# Editing a nanobody against a bacterial DUF5615 domain-containing protein

The target, a DUF5615 domain-containing protein: MIILDENLHDVEVSAPIARWYPGQVVSVTDLRPKSKIKDEAIPTLLRRVKEPTFVTTNVGDFWNKLQASPAYCIIAIEIPNELISEIPRLLRDILQLETFKTKAARMGKVIHWTPTRIEYYEANRRIVAVPRE

The starting nanobody, numbered sequentially along its chain: QVQLQESGGGLVQPGGSLRLSCAASGFDFSEYEMYWVRQAPEKGLEWVSTIGGNGPLAYYKDSVKGRFTVSRDNAKNTLYLQMNSLKPEDAAQYYCATLIKNIGKNSFYRGQGTQVTVSS

Co-folded model of the target and the binder:
Amino acid sequence: MIILDENLHDVEVSAPIARWYPGQVVSVTDLRPKSKIKDEAIPTLLRRVKEPTFVTTNVGDFWNKLQASPAYCIIAIEIPNELISEIPRLLRDILQLETFKTKAARMGKVIHWTPTRIEYYEANRRIVAVPRE
Amino acid sequence: QVQLQESGGGLVQPGGSLRLSCAASGFDFSEYEMYWVRQAPEKGLEWVSTIGGNGPLAYYKDSVKGRFTVSRDNAKNTLYLQMNSLKPEDAAQYYCATLIKNIGKNSFYRGQGTQVTVSS
């Protein structure tokens, strides 16, 4: 399951992902209780779903701050808001890398994508660089 | 004040070449990654290429790899895009851009752009 952060809940993002991704594509808002209070942390919401891949452009809150867990994968994509229409293709490229290709391979990773590098950490917080090919 | 000025656009036939330039001022050019982005009519902004500040590392959208080359001259504060083997789908307004990260706000700066038209 691909779970898009709130600012990525846009048909220009979700629809192109759904064309190539065989699983479900949802917004993080679809995981919240009907009470509509935004006081639950993203990791808590993600634990309600089997093998979630959470996609965000909020690098500052997720990269190097969030504890990695085998219960989820986080992909923090460092791009300008003006370029969020590129996310479907960027996500496809990321998920084609052997290190992230299967849900099992990417669970437990917090992934940082930038135009010049791809890197991740796991529970030990050691940053690992990934070749872009 | 950040200023970016693109030039070198024009009309070419399919298979032709153009070289775009971007004059930059108002920031420490060598410290920032630079972008080429483009926008076709009635389409969103599309990433084309990125080049690192001091390194030779350059990255390209798959559809332009092998045809486009980004380069920079930090002594002249100038960014370049060499476009070879141009196709009709490359026709767009081309912008150079940079993302300047500030506490609490990131700002994406681009120029007015230069038009590339590809027609048979």

All structures and binding effects here are computed predictions, not laboratory measurements.

## Step 1: K101E + F108M

The starting design has no reliable pose to read contacts from. What happens when its CDR3 takes a charge reversal, K101E, and loses an aromatic ring, F108M?

The pair is predicted to bind worse, and the start remains the running best. The pose is still uncertain, so contacts cannot explain the result.

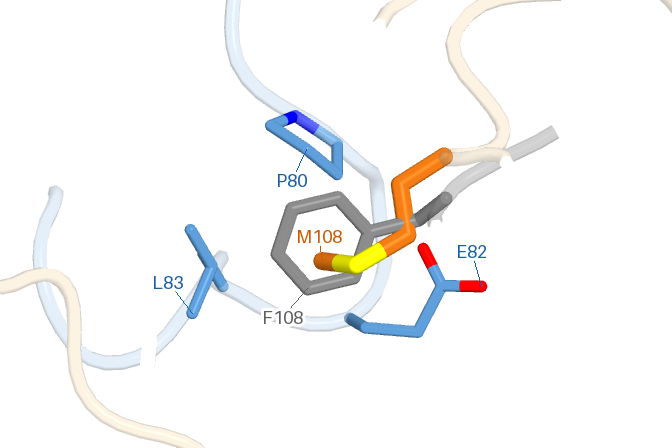
F108M near target P80, E82 and L83, with the old side chain gray, the new one orange and target residues blue. The close-ups each come from a single predicted structure, whose polar contacts are dashed; a bond that most other predictions lack is treated as absent in the text.

## Step 2: E33D + G52S

With the pose still unknown, how does the binder fare if E33D shortens an acid in CDR1 and G52S adds a small hydroxyl side chain in CDR2?

It scores above the start and becomes the running best. A pose emerges in which D33 and S52 both graze target T116. Short polar groups may suit this threonine, though neither edit can be credited alone.

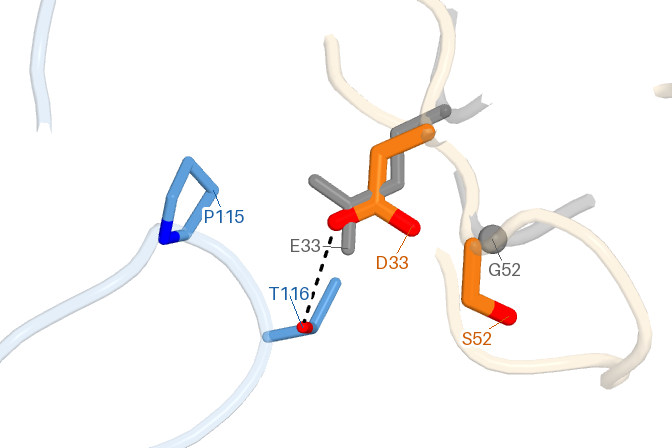
E33D and G52S beside target P115 and T116.

## Step 3: Y59H + K101N

Y59 in CDR2 rests against target P115, T116 and R132. K101 in CDR3 forms a salt bridge with target E78 but lies near the target's positive R117. What do histidine at 59 and asparagine at 101 do?

Their predicted effect is negative, and both are dropped. The pose becomes uncertain, perhaps because the tyrosine's packing and the salt bridge are given up together.

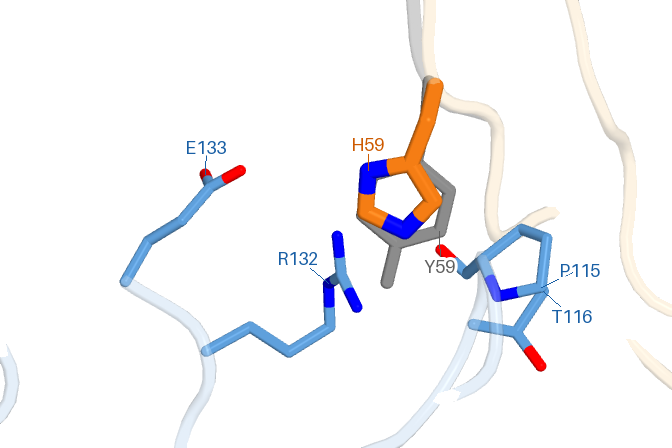
Y59H with target P115, T116, R132 and E133.

## Step 4: K101V

What if K101 alone changes, trading its salt bridge with target E78 and its charge near target R117 for a small nonpolar valine?

K101V is predicted to bind better and is kept. V101 nestles against target V59 and E78, the pose shifts, and binder L99 gains contact with target E78, I79 and P80. Nonpolar packing probably matters beyond removing the repulsion, since the variants with glutamate or asparagine also lose the positive charge yet fare worse, although each has a second edit.

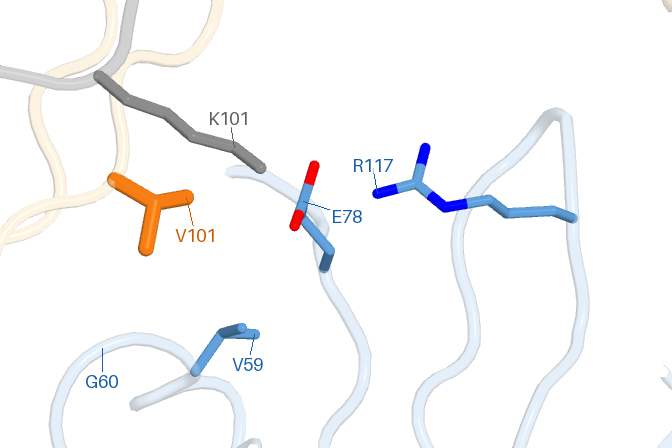
K101V among target V59, G60, E78 and R117.

## Step 5: N102L + I103L

In CDR3, N102 brushes target G60, while I103 lightly meets target G60, D61 and K65. How do two leucines compare?

They score far below the running best and are discarded. Neither holds a lasting contact, binder V101 parts from target V59, and binder G104 loses its backbone hydrogen bond to target D61. These lightly touching residues may shape the loop for their neighbors.

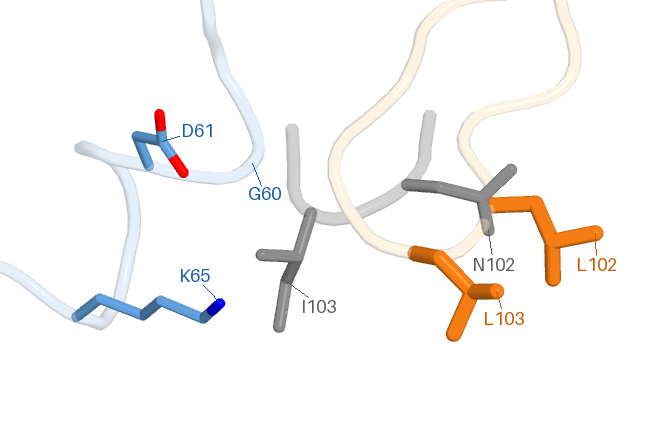
N102L and I103L near target G60, D61 and K65.

## Step 6: L99V + N106D

Also in CDR3, L99 lies against target E78, I79 and P80, and N106 hydrogen-bonds to the backbone of target T57. What follows from a shorter valine at 99 and an acidic aspartate at 106?

The pair is predicted to be very damaging, leaves no dependable pose, and is dropped. Valine may not reach as far as needed, and aspartate cannot donate a hydrogen bond as asparagine can. Either could be responsible.

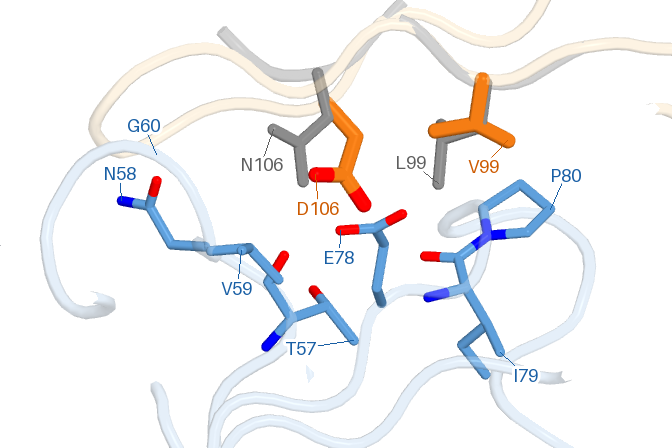
L99V and N106D overlaid on the earlier pose, with target T57, E78, I79 and P80.

## Step 7: L57Q + I103M + F108S

L57 in CDR2 skims target T116. In CDR3, I103 skims target G60, D61 and K65, and F108 leans on target P80 and E82. What happens when they become glutamine, methionine and serine, respectively?

The design is predicted to bind much worse, so the running best stands. No clear pose remains. Losing the ring against target P80 is a plausible cause, as aromatic faces pack well on proline, but the three edits cannot be separated.

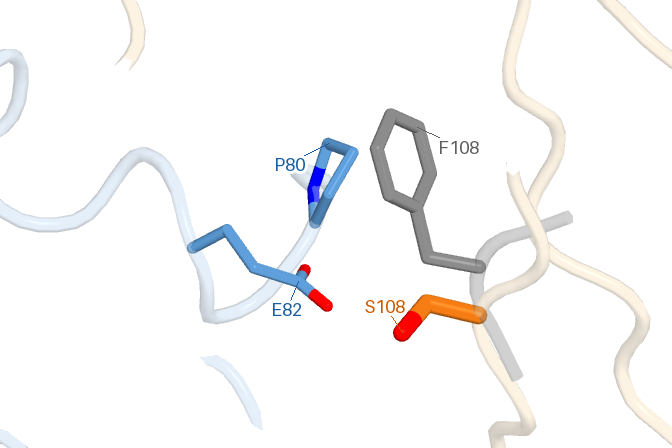
F108S beside target P80 and E82.

## Step 8: L57V + Y59R

In CDR2, L57 only just reaches target T116, while Y59 covers target P115, T116 and R132. How do valine at 57 and arginine at 59 fare?

The predicted effect is positive, and both edits carry forward. V57 sits more firmly on target T116, which may help. R59 brings its positive charge near target R132, normally an unfavorable arrangement, so its contacts do not explain the gain.

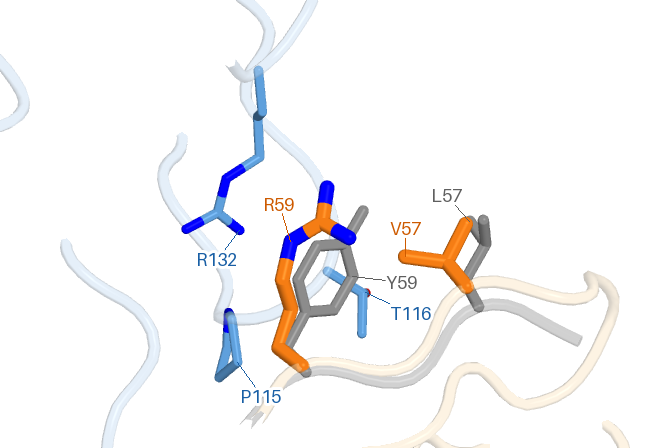
L57V and Y59R with target P115, T116 and R132.

## Step 9: Y35R + G104Y

Y35 in CDR1 presses on target P115, and the backbone of G104 in CDR3 hydrogen-bonds to target D61. What if the first becomes arginine and the second tyrosine?

This variant scores far below the running best and is set aside, its placement unresolved. Arginine may be a poor substitute for a ring against proline, or tyrosine may prevent a backbone shape that glycine allows.

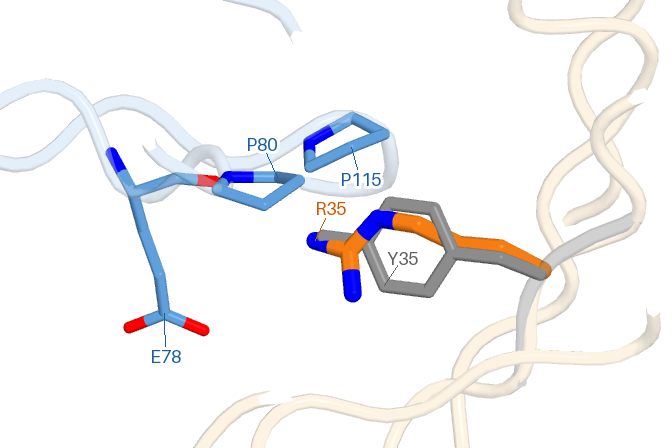
Y35R overlaid on the earlier pose, with target E78, P80 and P115.

## Step 10: D28T + E31S + P56R

D28 and E31 in CDR1 and P56 in CDR2 make no consistent contact with the target. What comes of changing them to threonine, serine and arginine?

The trio is predicted to be advantageous and joins the running best. The new residues hold no contact either, so the interface offers no direct explanation. The binder becomes more positive, which might suit a site containing target D61, E78 and E82, but that is conjecture.

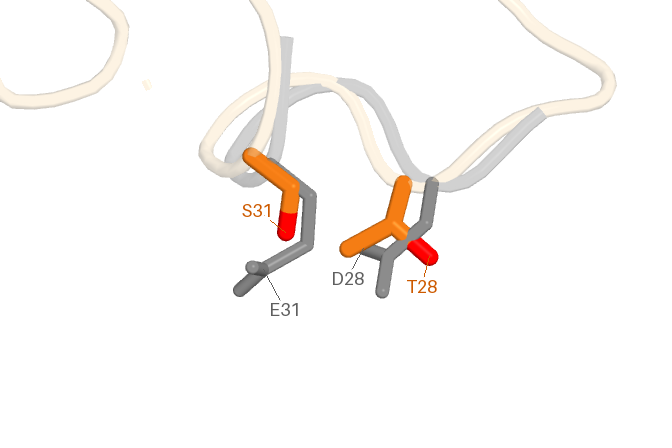
D28T and E31S, with no target residue near enough to draw.

## Step 11: L99Y

L99 in CDR3 fits against target E78, I79 and P80. How does a larger tyrosine do there?

L99Y is predicted to bind worse and is not kept. Yet it retains those neighbors and adds a hydrogen bond to the backbone of target I79, while framework W47 gains contact with target E86. The contacts do not account for the decline, a reminder that more contacts need not mean a better design.

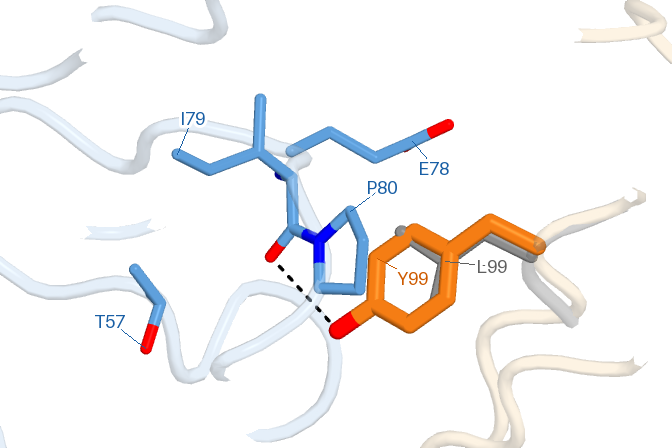
L99Y among target T57, E78, I79 and P80.

## Step 12: D33Q + T50M

In the running best, D33 in CDR1 hydrogen-bonds to target T116, and T50 in CDR2 abuts target P115. What do the longer glutamine and methionine bring?

Their predicted effect is strongly negative, and neither is retained. The binder no longer settles into a reliable pose, possibly because longer side chains crowd this target loop.

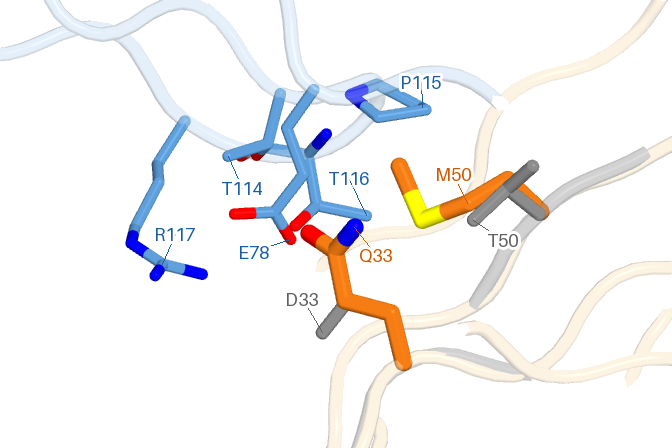
D33Q and T50M overlaid on the earlier pose, with target E78 and T114 through R117.

## Step 13: V57H + R59W

V57 touches target T116, and R59 now lies against target R132 despite their like charges. What happens with rings at both CDR2 positions, histidine at 57 and tryptophan at 59?

The design is predicted to bind far worse, leaving the running best unchanged. Its pose is uncertain. Tryptophan can stack with arginine in principle, but one or both rings may fit poorly here.

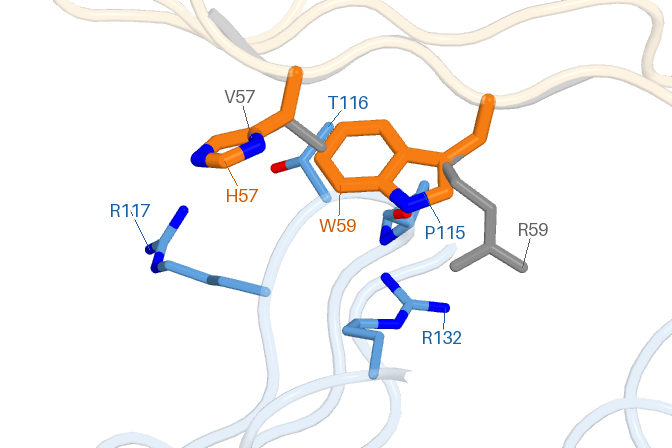
V57H and R59W overlaid on the earlier pose, with target P115, T116, R117 and R132.

## Step 14: S52Q

S52 in CDR2 now sits against target T116. Does lengthening it to glutamine change anything?

The edit is predicted to be tolerated, scoring about level with the running best, which keeps serine. Q52 still meets target T116, and binder R59 gains contact with it too. Position 52 apparently has room for a longer polar side chain without profiting from it.

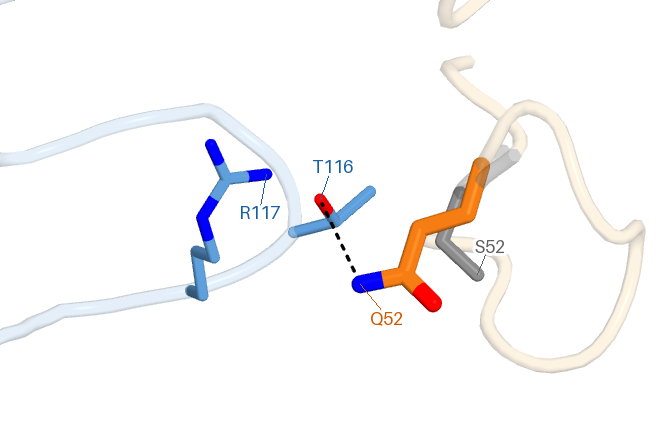
S52Q beside target T116 and R117.

## Step 15: D33F + I103F

D33 in CDR1 hydrogen-bonds to target T116, and I103 in CDR3 rests on target K65. How does phenylalanine fare at both?

The pair is predicted to be severely damaging and is dropped, with no trustworthy pose to inspect. A phenyl ring cannot replace the aspartate's hydrogen bond, and its bulk may disturb either site.

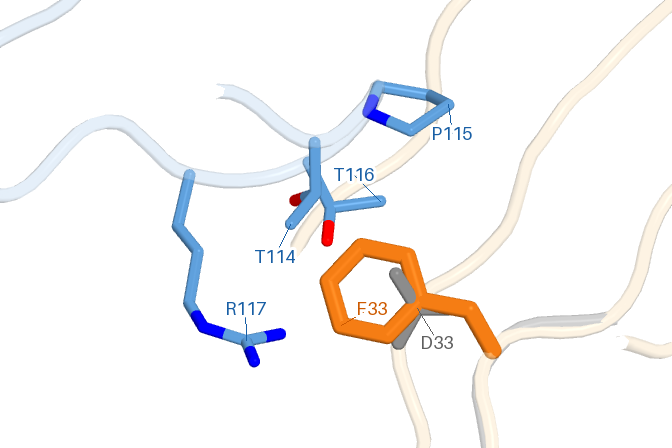
D33F overlaid on the earlier pose, with target T114 through R117.

## Step 16: D33G + F108Y

What if D33G removes the CDR1 side chain bonded to target T116, while F108Y adds a hydroxyl to the CDR3 ring lying on target P80 and E82?

The result scores far below the running best and is discarded. Its pose is unclear. The missing aspartate is a reasonable suspect, given the glutamine and phenylalanine variants, but the added hydroxyl could also contribute.

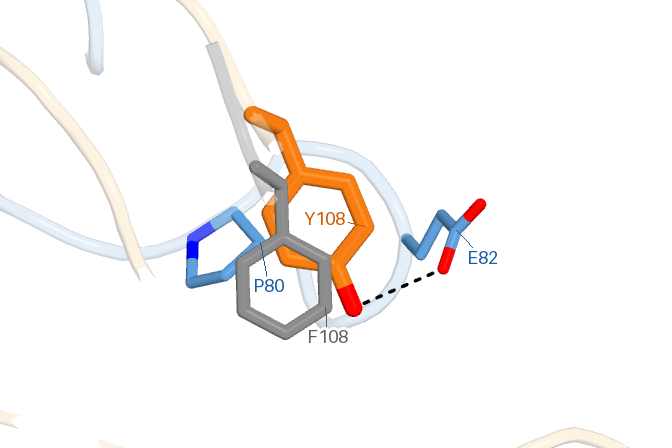
F108Y beside target P80 and E82.

## Step 17: D33E + V57I + R59Y

Binder D33 and V57 both engage target T116, and binder R59 adjoins target R132. What happens when the first two each grow by one carbon and the third returns to tyrosine?

The predicted effect is negative, so none is kept. E33 hydrogen-bonds to target T114 and T116 and forms a salt bridge with target R117, but also approaches the target's negative E78. I57 stays on target T116, and Y59 spans target P115, T116 and R132. Repulsion may offset the new bonds, or the cost may lie in the CDR2 edits.

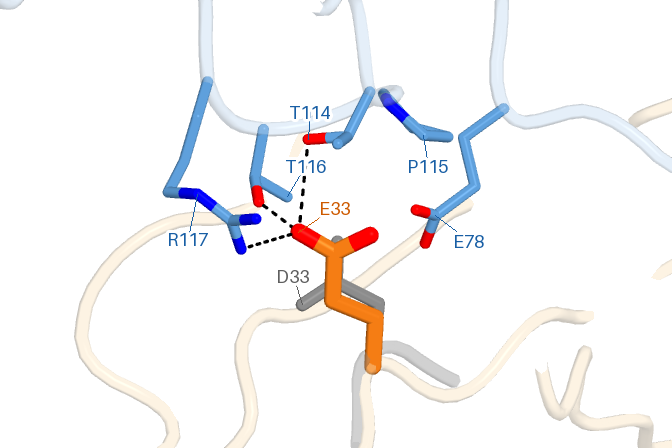
D33E with target E78 and T114 through R117.

## Step 18: R59Y

How does R59Y do alone, removing the binder's positive charge from beside target R132?

It is predicted to bind worse, and arginine stays. Tyrosine again covers target P115, T116 and R132, so the contacts leave the preference unexplained. Isolating the edit does suggest that arginine contributes to the gain in step 8, and its removal to the decline in step 17.

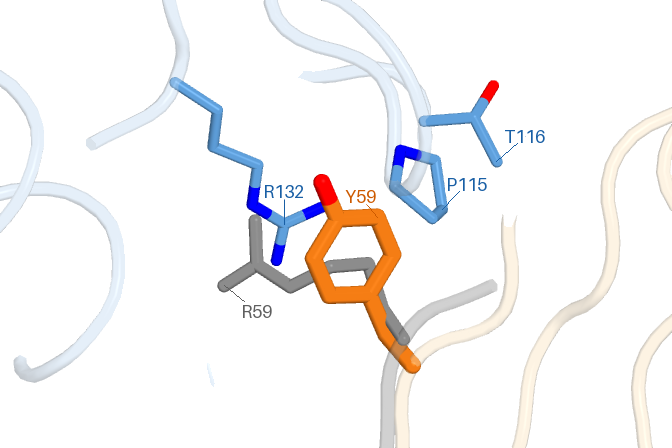
R59Y with target P115, T116 and R132.

## The design with D28T + E31S + E33D + G52S + P56R + L57V + Y59R + K101V

The overall best combines steps 2, 4, 8 and 10. It has a confidently modelled interface and is predicted to bind far better than the start.

Its sequence: QVQLQESGGGLVQPGGSLRLSCAASGFTFSSYDMYWVRQAPEKGLEWVSTISGNGRVARYKDSVKGRFTVSRDNAKNTLYLQMNSLKPEDAAQYYCATLIVNIGKNSFYRGQGTQVTVSS

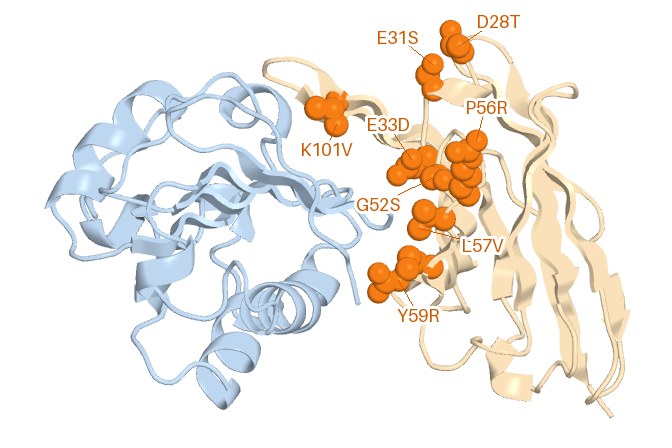
The whole final complex, with the target pale blue, the binder pale orange and side chains that differ from the start as orange spheres.

## What this target wants from a binder

Around target P115 and T116, the predictions favor mostly compact binder side chains: D33 for a hydrogen bond, with T50, S52, V57 and the ring of Y35 for packing. Position 52 also accepts glutamine. Beside target R132, they prefer arginine to tyrosine at binder position 59, despite the like charge.

Across target V59 and E78 through L83, they favor nonpolar packing from binder L99, V101 and F108, joined by framework L45 and W47. Single edits support valine over lysine at 101 and leucine over tyrosine at 99. The rest of CDR3 appears best left with I103 on target K65, G104 bonded to target D61, and N106 bonded to the backbone of target T57.

The predictions discourage replacing binder D33 or F108, putting rings at 57 and 59 together, and disturbing 102 through 104, while a more positive surface outside the contacts may help. These lessons rest on combined edits, so they are less certain for any one position.